# Mutating an antibody Fv against a carboxypeptidase regulatory-like domain

The target is a carboxypeptidase regulatory-like domain-containing protein from Vulcanimicrobiota bacterium.

Target sequence: MKLWGLAILLLLGSLGANGGCSDPTHIGVQDYGSVTGRVIDAKTNRPINTATVSVGTTVTATTDTLGAFTLGNVPAGDQPVTVSAAGYVTQTVEAKVSKGQTTQMDYIKLTPSS

Starting Fv, heavy chain (HC) and light chain (LC), each numbered sequentially: VH: QVQLQESGPGLVKPSETLSLTCTVSGGSISGSDYFWGWIRQPPGKGLEWIGSIDKRRLPEYNPSLKSRVTISVDTSKNQFSLKMNSMTAADTAVYYCARQRVLSDSSSGGILYSYFDYWGQGTLVTVSS VL: QSALTQPPSVSGAPGQRVAISCTGSSANIGGGYPVHWYQQLPRTAPKLLIYGNSNRPSGVPDRFSGSQSGTSASLVITGLQPEDEADYFCQSNYNTPFESVFGTGTKVTVL

Folding the sequences together gives this model.
């Protein structure tokens, strides 16, 4: 069982930007890109169908029968991508998102929770 | 019946980028769940899978080539393409495009697997100064 | 990524039986991935001959058969014909269903 995914989320939350156009909470100045990838079982390397892939609370997608996902409208910058599926330990993996670009992540491997 | 045809230059200089296109006819990339692959064969040698892509533009690459290979698809032209950077003499080969089935059935006990059911005629790419 | 291992050549007289082995590991054939076979006539593209270990596409004669056991597979040609002189390649997946690996190839010579 791996617990390292939670540390990335807290790091972003603790930065606490103060004012100005660089404030990540300042709506309307944020640049966006897309993230794609594939979610597989860490032991078997088989694709995981219907895994939930998210950035924050509002950007979400699910994997298809080949484990593939696409997240649109992801804020630019270093973004924590959280992946969960029934029977698996939730993972958080960093994606470096560039404005107007699609970032393809390495395979996201989930460990069975039993 | 699906047909695949490779097109592109037959001669590439060392360190330059190879660019090949495969045109698909008799079937549609956007209307199918097939993958579309590139395979090469150095003269007198065996076959090496380079990579494949599906209609959702999510490519898969041979790990040994991944750092210098890009595969893309243009569904409006019913084409998919290969770019390979930093070409050397070792990259001289016949390059094939092929249609790839991805499926599961009783032969695998339900595990996904893949094979290449239709191939282009191939195009020789020579890397020489 | 290692190729699947095949003998470099096999030979037989017309009418005889030849067999071509394809040896892999737990990362490919031994991981449950089926083996497929391709025939490549001189200066032509490979053509699918057998898929899913033992299935023949339409138009492939029944003198071609395939089997798989453990980490290995076999292609058998019975009633060998002069037109069977070609290179034969096996193929399977490697680690995931999305990565493909070919065999080293076997030249069949008809004596």
């Amino acid at each position: 069982m791996k617990l390292w995914g939670l540390a990335i989320l807290l790091l972003l939350g603790s930065l606490g930007a103060n004012g100005g156009c660089s404030d990540p909470t300042h709506i309307g100045v944020q640049d966006y890109g897309s993230v794609t990838g594939r979610v597989i079982d860490a032991k078997t390397n088989r694709p995981i169908n219907t895994a939930t892939v998210s950035v924050g609370t509002t950007v979400t997608a699910t994997t298809d029968t080949l484990g593939a996902f696409t997240l649109g409208n992801v804020p630019a910058g270093d973004q924590p991508v959280t992946v969960s599926a029934a029977g698996y330990v939730t993972q958080t993996v960093e994606a470096k998102v560039s404005k107007g670009q699609t970032t393809q992540m390495d395979y996201i491997k989930l460990t069975p929770s039993s | 019946q699906v047909q695949l045809q490779e097109s592109g230059p037959g001669l590439v200089k060392p360190s330059e980028t190879l660019s090949l296109t495969c045109t698909v006819s008799g079937g549609s990339i956007s209307g199918s769940d097939y993958f579309w692959g590139w395979i090469r064969q150095p003269p007198g040698k065996g076959l090496e899978w380079i990579g494949s892509i599906d209609k959702r533009r999510l490519p898969e690459y041979n790990p040994s080539l991944k750092s210098r290979v890009t595969i893309s698809v243009d569904t409006s032209k019913n084409q998919f393409s290969l770019k390979m950077n930093s070409m050397t003499a070792a990259d001289t080969a016949v390059y094939y495009c092929a249609r790839q089935r991805v499926l599961s059935d009783s032969s695998s006990g339900g595990i996904l697997y893949s094979y290449f059911d239709y191939w282009g005629q191939g195009t020789l790419v020579t890397v020489s100064s | 990524q290692s190729a699947l291992t095949q003998p470099p050549s096999v030979s037989g007289a017309p009418g005889q039986r030849v067999a071509i082995s394809c040896t892999g590991s737990s990362a490919n054939i031994g991981g449950g991935y089926p083996v497929h076979w391709y025939q490549q006539l001189p200066r032509t593209a490979p053509k699918l001959l057998i898929y899913g270990n033992s299935n023949r596409p339409s138009g492939v004669p029944d003198r071609f058969s395939g089997s798989q056991s453990g980490t290995s597979a076999s292609l058998v040609i019975t009633g060998l014909q002069p037109e069977d002189e070609a290179d034969y390649f096996c193929q399977s997946n490697y680690n995931t269903p999305f990565e493909s690996v070919f065999g080293t190839g076997t030249k069949v010579t008809v004596l």

Every structure and outcome here comes from computation, and no affinity has been measured.

## Trial 1: HC Leu58Gln

Taken on its own, HC Leu58Gln appears to disfavor predicted binding, so the starting design remains the incumbent. This CDR-H2 leucine rests against target Gly37, Arg38, Ala68 and Gln104. Glutamine gives those up for contact with target Thr36 and a hydrogen bond to the Phe69 backbone. That bond probably does not repay the lost nonpolar cover over the target's strands.

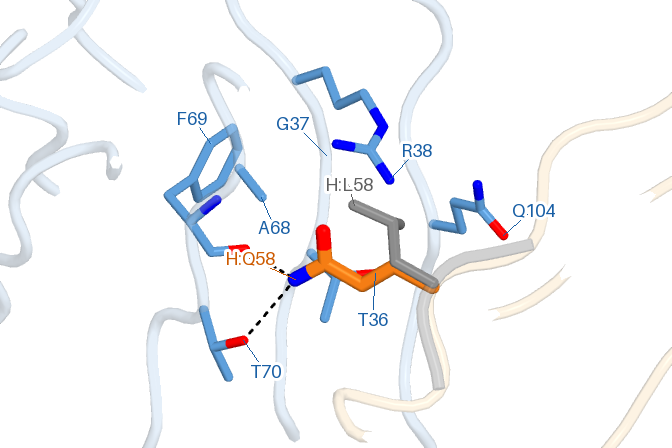
HC Leu58Gln near target Gly37, Arg38, Ala68 and Phe69, with the old side chain gray, the new one orange and target residues blue. In every panel, a dashed line is a polar contact in that particular model; the description keeps to bonds found in a majority of the models.

## Trial 2: LC Thr96Ser

With LC Thr96Ser, the modelled interaction is badly undermined. In CDR-L3, threonine lies against target Asn45, whereas serine leaves it and only grazes target Tyr107. Serine keeps the hydroxyl but lacks the methyl, which may be what seats the residue against the target loop.

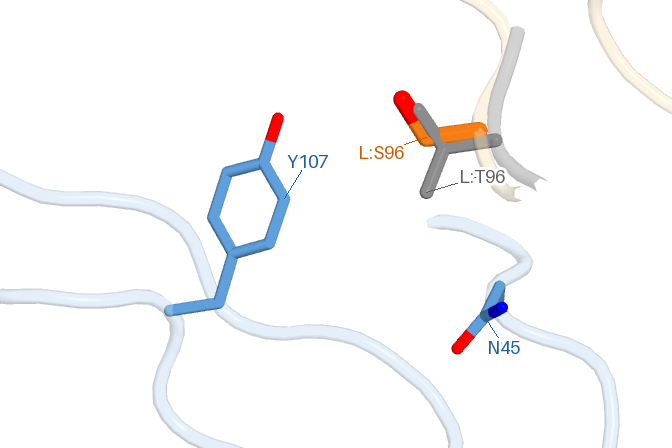
LC Thr96Ser with target Asn45 and Tyr107.

## Trial 3: HC Pro59Ser

Against the target, the HC Pro59Ser variant is predicted to perform better than the incumbent, and replaces it. Proline, in CDR-H2, touches target Gln104 and hydrogen-bonds to it through its own backbone. Serine keeps the backbone bond and adds a side-chain one. The likely gain is a hydroxyl partner for the glutamine's amide, which proline's ring cannot offer.

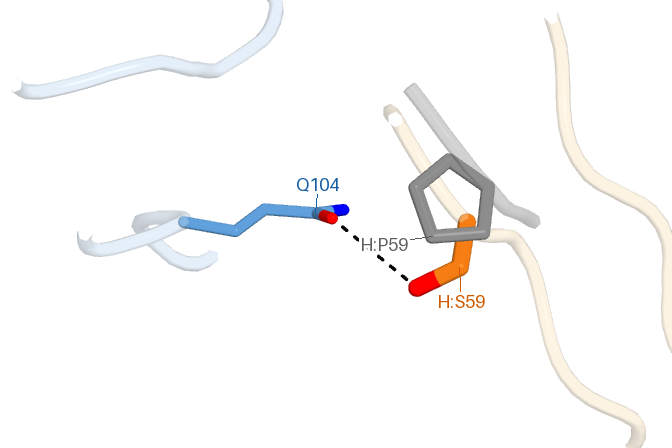
HC Pro59Ser beside target Gln104.

## Trial 4: HC Phe35Tyr and HC Leu58Pro

Together, HC Phe35Tyr and HC Leu58Pro are strongly unfavorable for predicted binding. In CDR-H1, Tyr35 keeps phenylalanine's contact with target Leu66 but hydrogen-bonds to target Arg38 instead of leaning on it. Pro58 loses target Ala68 and meets Arg38 through a backbone hydrogen bond.

Nearby, HC Asp54 loses its salt bridge to target Arg38, and HC Arg57 takes over from HC Arg56 at target Asp64 and Ala68. This suggests proline reshapes CDR-H2, though neither mutation is isolated here.

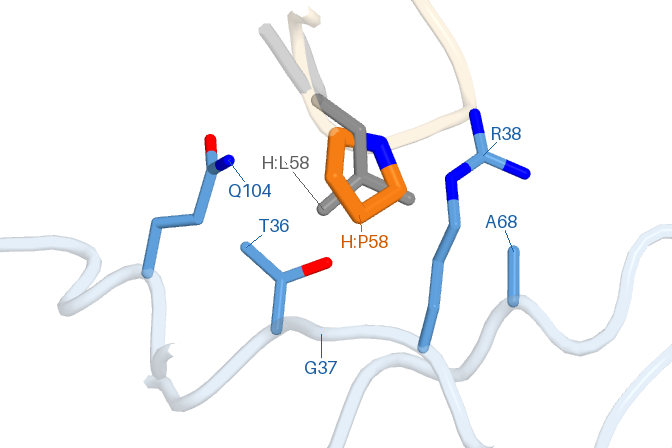
HC Leu58Pro with target Thr36, Gly37, Arg38, Ala68 and Gln104.

## Trial 5: HC Leu58Ile and HC Glu60Ser

Pairing HC Leu58Ile with HC Glu60Ser is likely beneficial for binding in the model, and both join HC Ser59 in the new incumbent. Isoleucine retains leucine's contacts with target Thr36, Gly37, Arg38 and Ala68, dropping Gln104. Ser60 surrenders glutamate's salt bridge to target Arg38 and hydrogen bond to target Tyr107, which it now merely brushes.

Meanwhile, LC Thr96 and LC Glu99 gain hydrogen bonds to that tyrosine. Shrinking HC position 60 may let CDR-L3 engage it, but the credit belongs to the pair.

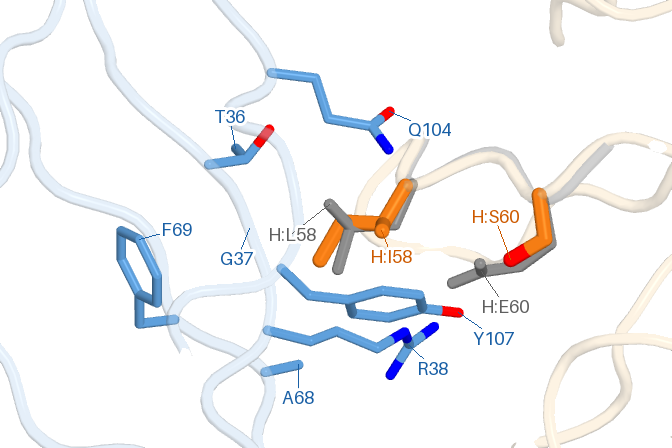
HC Leu58Ile and HC Glu60Ser with target Thr36, Gly37, Arg38, Ala68 and Tyr107.

## Trial 6: LC Glu99Trp

By itself, LC Glu99Trp appears to disfavor predicted binding heavily. Glutamate sits against target Tyr107 and hydrogen-bonds to it, while tryptophan finds no stable contact. LC Thr96 also loses Tyr107, and LC Asn95 loses its backbone bond to target Asn45. Swapping a good hydrogen-bond acceptor for a bulky ring seems to unsettle much of CDR-L3.

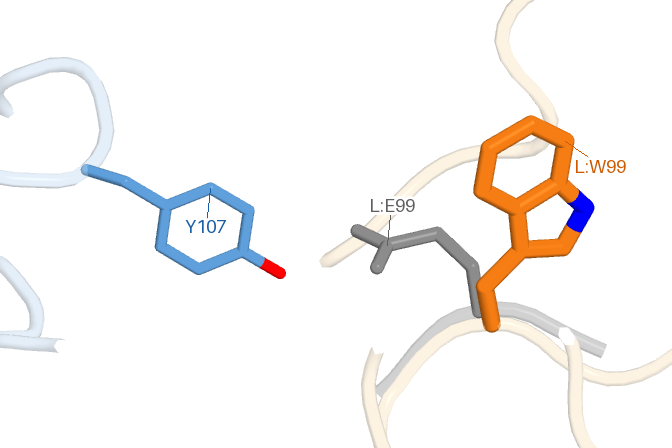
LC Glu99Trp with target Tyr107.

## Trial 7: HC Phe35Tyr and HC Arg56Ile

HC Phe35Tyr and HC Arg56Ile together weaken the computed interaction. Tyr35 again hydrogen-bonds to target Arg38 and keeps Leu66. Arg56, in CDR-H2, had formed a salt bridge with target Asp64, lain against Ala68 and hydrogen-bonded to Thr70. Isoleucine, short and uncharged, only skims the latter two. Losing the polar links is a plausible cause, but the tyrosine may contribute too.

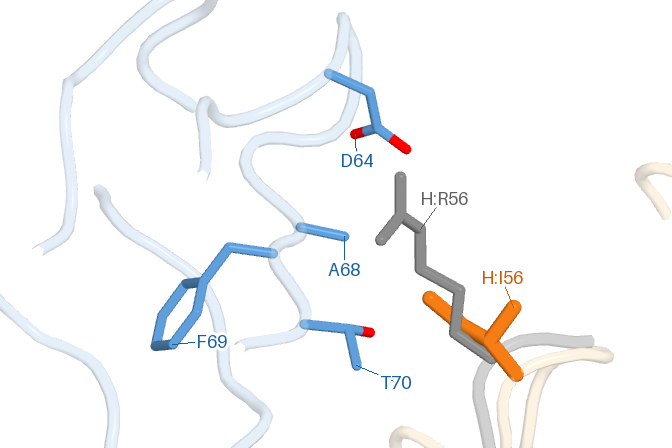
HC Arg56Ile with target Asp64, Ala68 and Thr70.

## Trial 8: HC Ile58Ser and LC Phe98Gln

The variant carrying HC Ile58Ser and LC Phe98Gln is predicted to perform far worse than the incumbent. Ile58 had covered target Thr36, Gly37, Arg38 and Ala68, while Phe98, in CDR-L3, had touched target Arg38, Pro47, Leu66 and Tyr107. The variant cannot be placed reliably, so its contacts are unknown. Making both hydrophobic residues polar presumably removes too much packing.

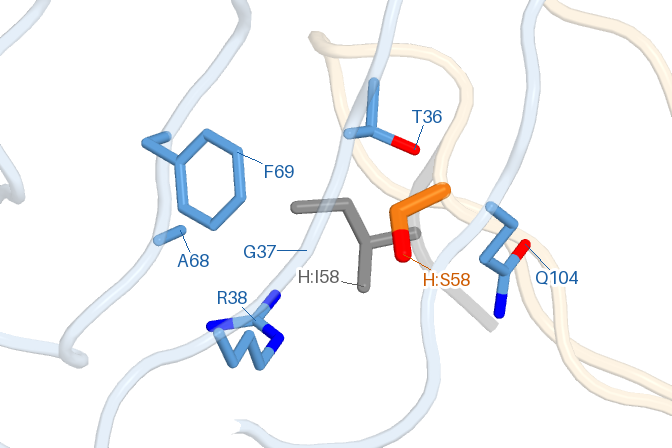
HC Ile58Ser with target Thr36, Gly37, Arg38 and Ala68.

## Trial 9: HC Ile58Tyr

HC Ile58Tyr is very unfavorable for modelled binding. Tyrosine keeps target Thr36, Gly37 and Arg38, reaches Gln104 and Tyr107, and hydrogen-bonds to the Met105 backbone, but it leaves Ala68. A longer reach is no guarantee of a better fit, and the flat ring may suit this spot less well than a compact aliphatic group.

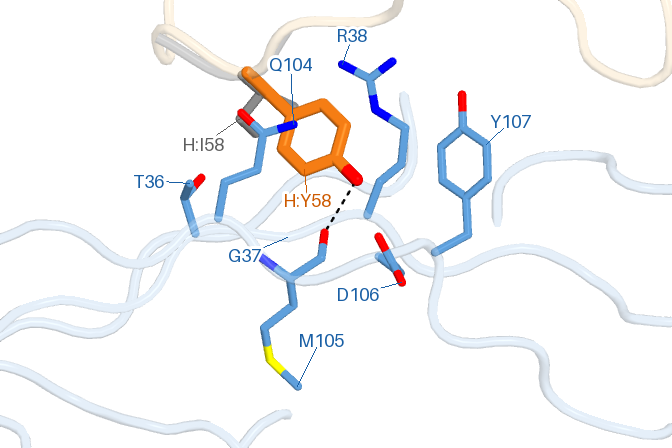
HC Ile58Tyr with target Gly37, Arg38, Gln104, Met105 and Tyr107.

## Trial 10: HC Ile58Lys

Relative to the incumbent, HC Ile58Lys is expected to be highly detrimental to binding. Lysine touches the same target residues as isoleucine, although HC Arg56 loses its hydrogen bond to target Thr70. The contacts explain little of so large a drop. Placing a positive charge beside target Arg38 may be the problem.

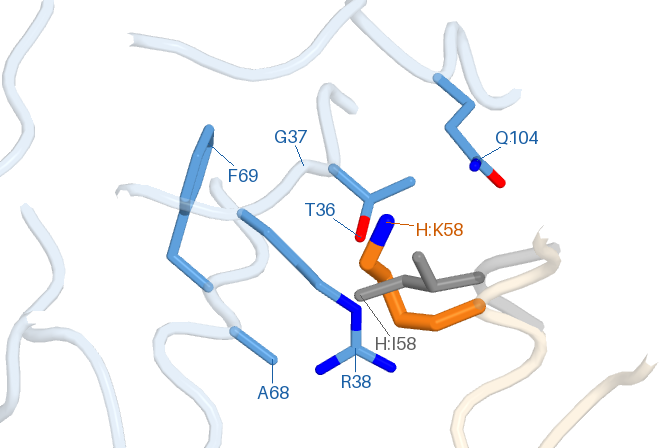
HC Ile58Lys with target Thr36, Gly37, Arg38 and Ala68.

## Trial 11: HC Ile58Tyr and LC Asn95Ser

Taken together, HC Ile58Tyr and LC Asn95Ser appear to disfavor predicted binding sharply. Tyr58 touches target Gly37, Arg38 and Gln104 but loses Thr36 and Ala68. Ser95, in CDR-L3, preserves the backbone bond to target Asn45.

Also gone are the HC Arg56 bond to target Thr70, the LC Thr96 contact with target Asn45, and the salt bridge from framework HC Lys66 to target Asp106. The tyrosine was very costly alone, so this says little about the serine.

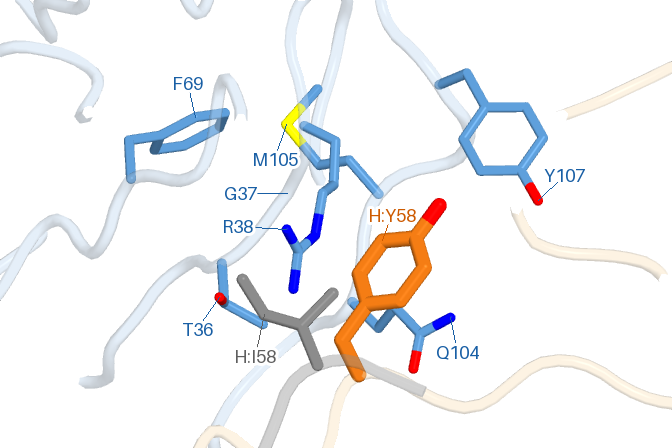
HC Ile58Tyr with target Thr36, Gly37, Arg38 and Gln104.

## Trial 12: LC Asn95Leu

With LC Asn95Leu, the predicted interaction is essentially undisturbed, and the incumbent stays. Asparagine's backbone bond to target Asn45 disappears, and leucine makes only glancing contact with target Thr44 and Asn45. Apparently neither that bond nor the amide side chain contributes much.

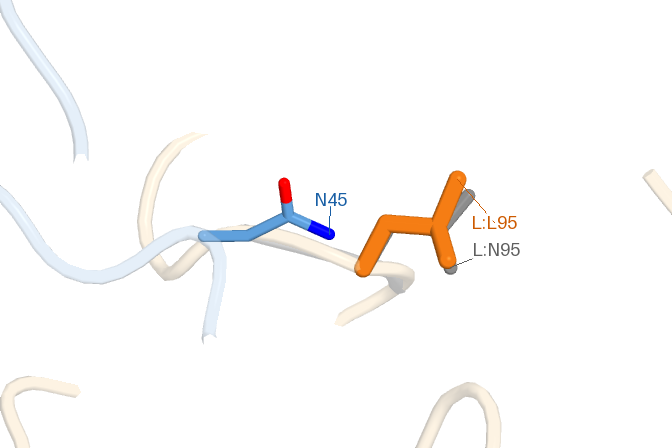
LC Asn95Leu beside target Asn45.

## Trial 13: HC Asp54Glu and LC Phe98Val

The HC Asp54Glu and LC Phe98Val variant is computed to perform much worse than the incumbent. In CDR-H2, Glu54 keeps aspartate's charge yet loses the salt bridge to target Arg38. Val98 scarcely reaches that arginine and abandons target Pro47, Leu66 and Tyr107.

HC Phe35 also loses target Arg38, HC Arg56 its bond to Thr70, and HC Leu112 its contact with Pro47. New hydrogen bonds, from HC Ser60 to target Arg38 and the LC Gly31 backbone to target Arg46, do not compensate. Either the longer acid or the missing ring could be responsible.

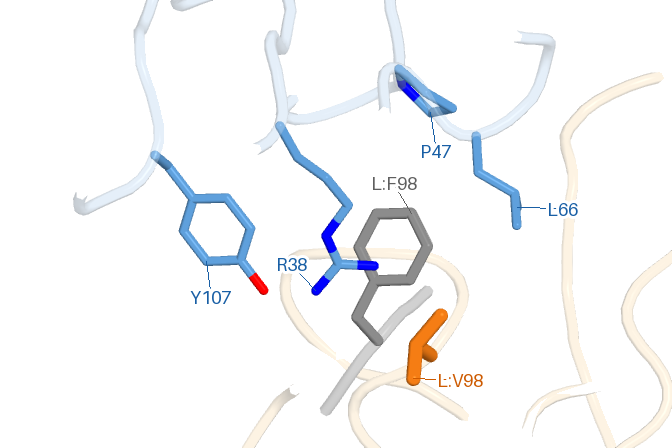
LC Phe98Val with target Arg38, Pro47, Leu66 and Tyr107.

## Trial 14: HC Ile58His

HC Ile58His is strongly unfavorable for predicted binding. Histidine keeps target Thr36, Gly37 and Ala68 and hydrogen-bonds to the Phe69 backbone. However, it loses target Arg38, and HC Arg56 again loses its bond to target Thr70. As with glutamine, a bond to the target backbone seems a poor trade for aliphatic packing.

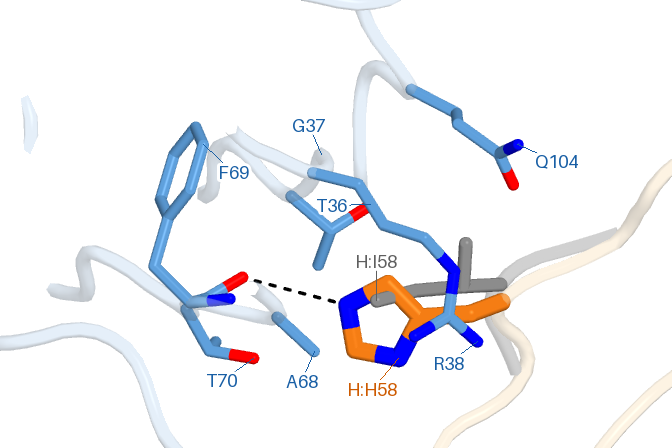
HC Ile58His with target Gly37, Arg38, Ala68, Phe69 and Thr70.

## Trial 15: HC Ile58His and LC Phe98Trp

Combining HC Ile58His with LC Phe98Trp is likely very detrimental to binding in the model. His58 now touches target Thr36, Arg38 and Ala68 but not Gly37. Trp98 retains all of phenylalanine's partners and adds a hydrogen bond to target Tyr107, while LC Thr96 loses its own.

HC Val102 gains target Leu66, LC Asn95 bonds to target Asn45 by side chain instead of backbone, and the HC Arg56 bond to target Thr70 is lost. Histidine alone caused a large drop, so tryptophan's effect remains unclear.

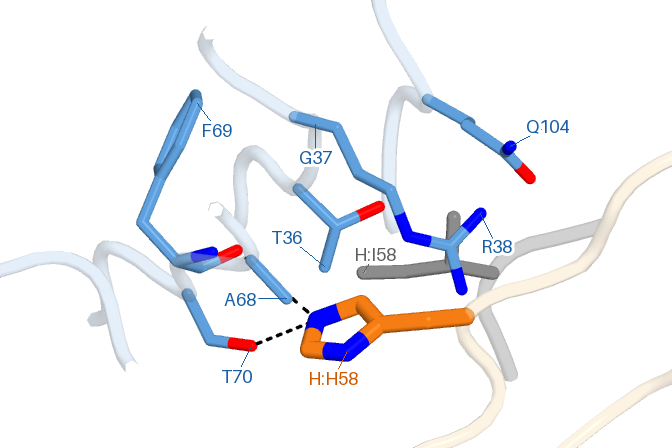
HC Ile58His with target Thr36, Gly37, Arg38 and Ala68.

## Trial 16: HC Asp54Ser

Taken on its own, HC Asp54Ser appears to disfavor predicted binding severely. The salt bridge to target Arg38 disappears, serine makes no lasting contact, and LC Glu99 no longer rests against target Tyr107. Since glutamate also failed to form this bridge, albeit alongside another mutation, the position probably needs both aspartate's charge and its length.

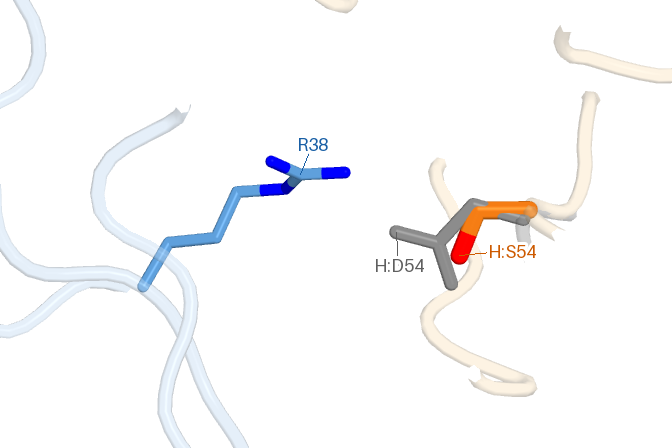
HC Asp54Ser with target Arg38.

## The best design and what the target wants

The best design is the incumbent from trial 5, carrying HC Leu58Ile, Pro59Ser and Glu60Ser with the LC unchanged. It is predicted to bind far better than the starting design, and its interface is modelled with confidence.

Final sequence: VH: QVQLQESGPGLVKPSETLSLTCTVSGGSISGSDYFWGWIRQPPGKGLEWIGSIDKRRISSYNPSLKSRVTISVDTSKNQFSLKMNSMTAADTAVYYCARQRVLSDSSSGGILYSYFDYWGQGTLVTVSS VL: QSALTQPPSVSGAPGQRVAISCTGSSANIGGGYPVHWYQQLPRTAPKLLIYGNSNRPSGVPDRFSGSQSGTSASLVITGLQPEDEADYFCQSNYNTPFESVFGTGTKVTVL

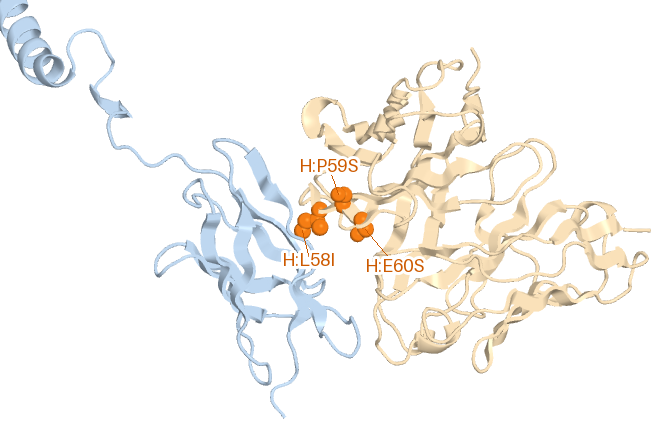
The final complex, with the target pale blue, the binder pale orange and the side chains that differ from the start as orange spheres.

The predictions favor a binder that surrounds target Arg38, with aspartate at HC 54 for the salt bridge and hydrophobic side chains at HC 35, HC 58 and LC 98. HC 58 wants isoleucine or leucine over the target's strands, since polar, charged and aromatic replacements all fared worse. Phenylalanine is the best-supported choice at HC 35 and LC 98, though alternatives were tried only in pairs. In CDR-H3, HC Ile111 meets target Arg46 and HC Leu112 meets Pro47 and Leu66, but neither was varied.

Around that core, the predictions favor well-matched polar partners: serine at HC 59 for target Gln104, threonine at LC 96 for Asn45 and Tyr107, and glutamate at LC 99 for Tyr107. With less certainty, they support arginine at HC 56 for target Asp64 and a small residue at HC 60. LC 95 tolerates leucine.

Avoid removing the charge at HC 54, trimming the methyl from LC Thr96, putting tryptophan at LC 99, or giving up aliphatic packing at HC 58 for an extra hydrogen bond.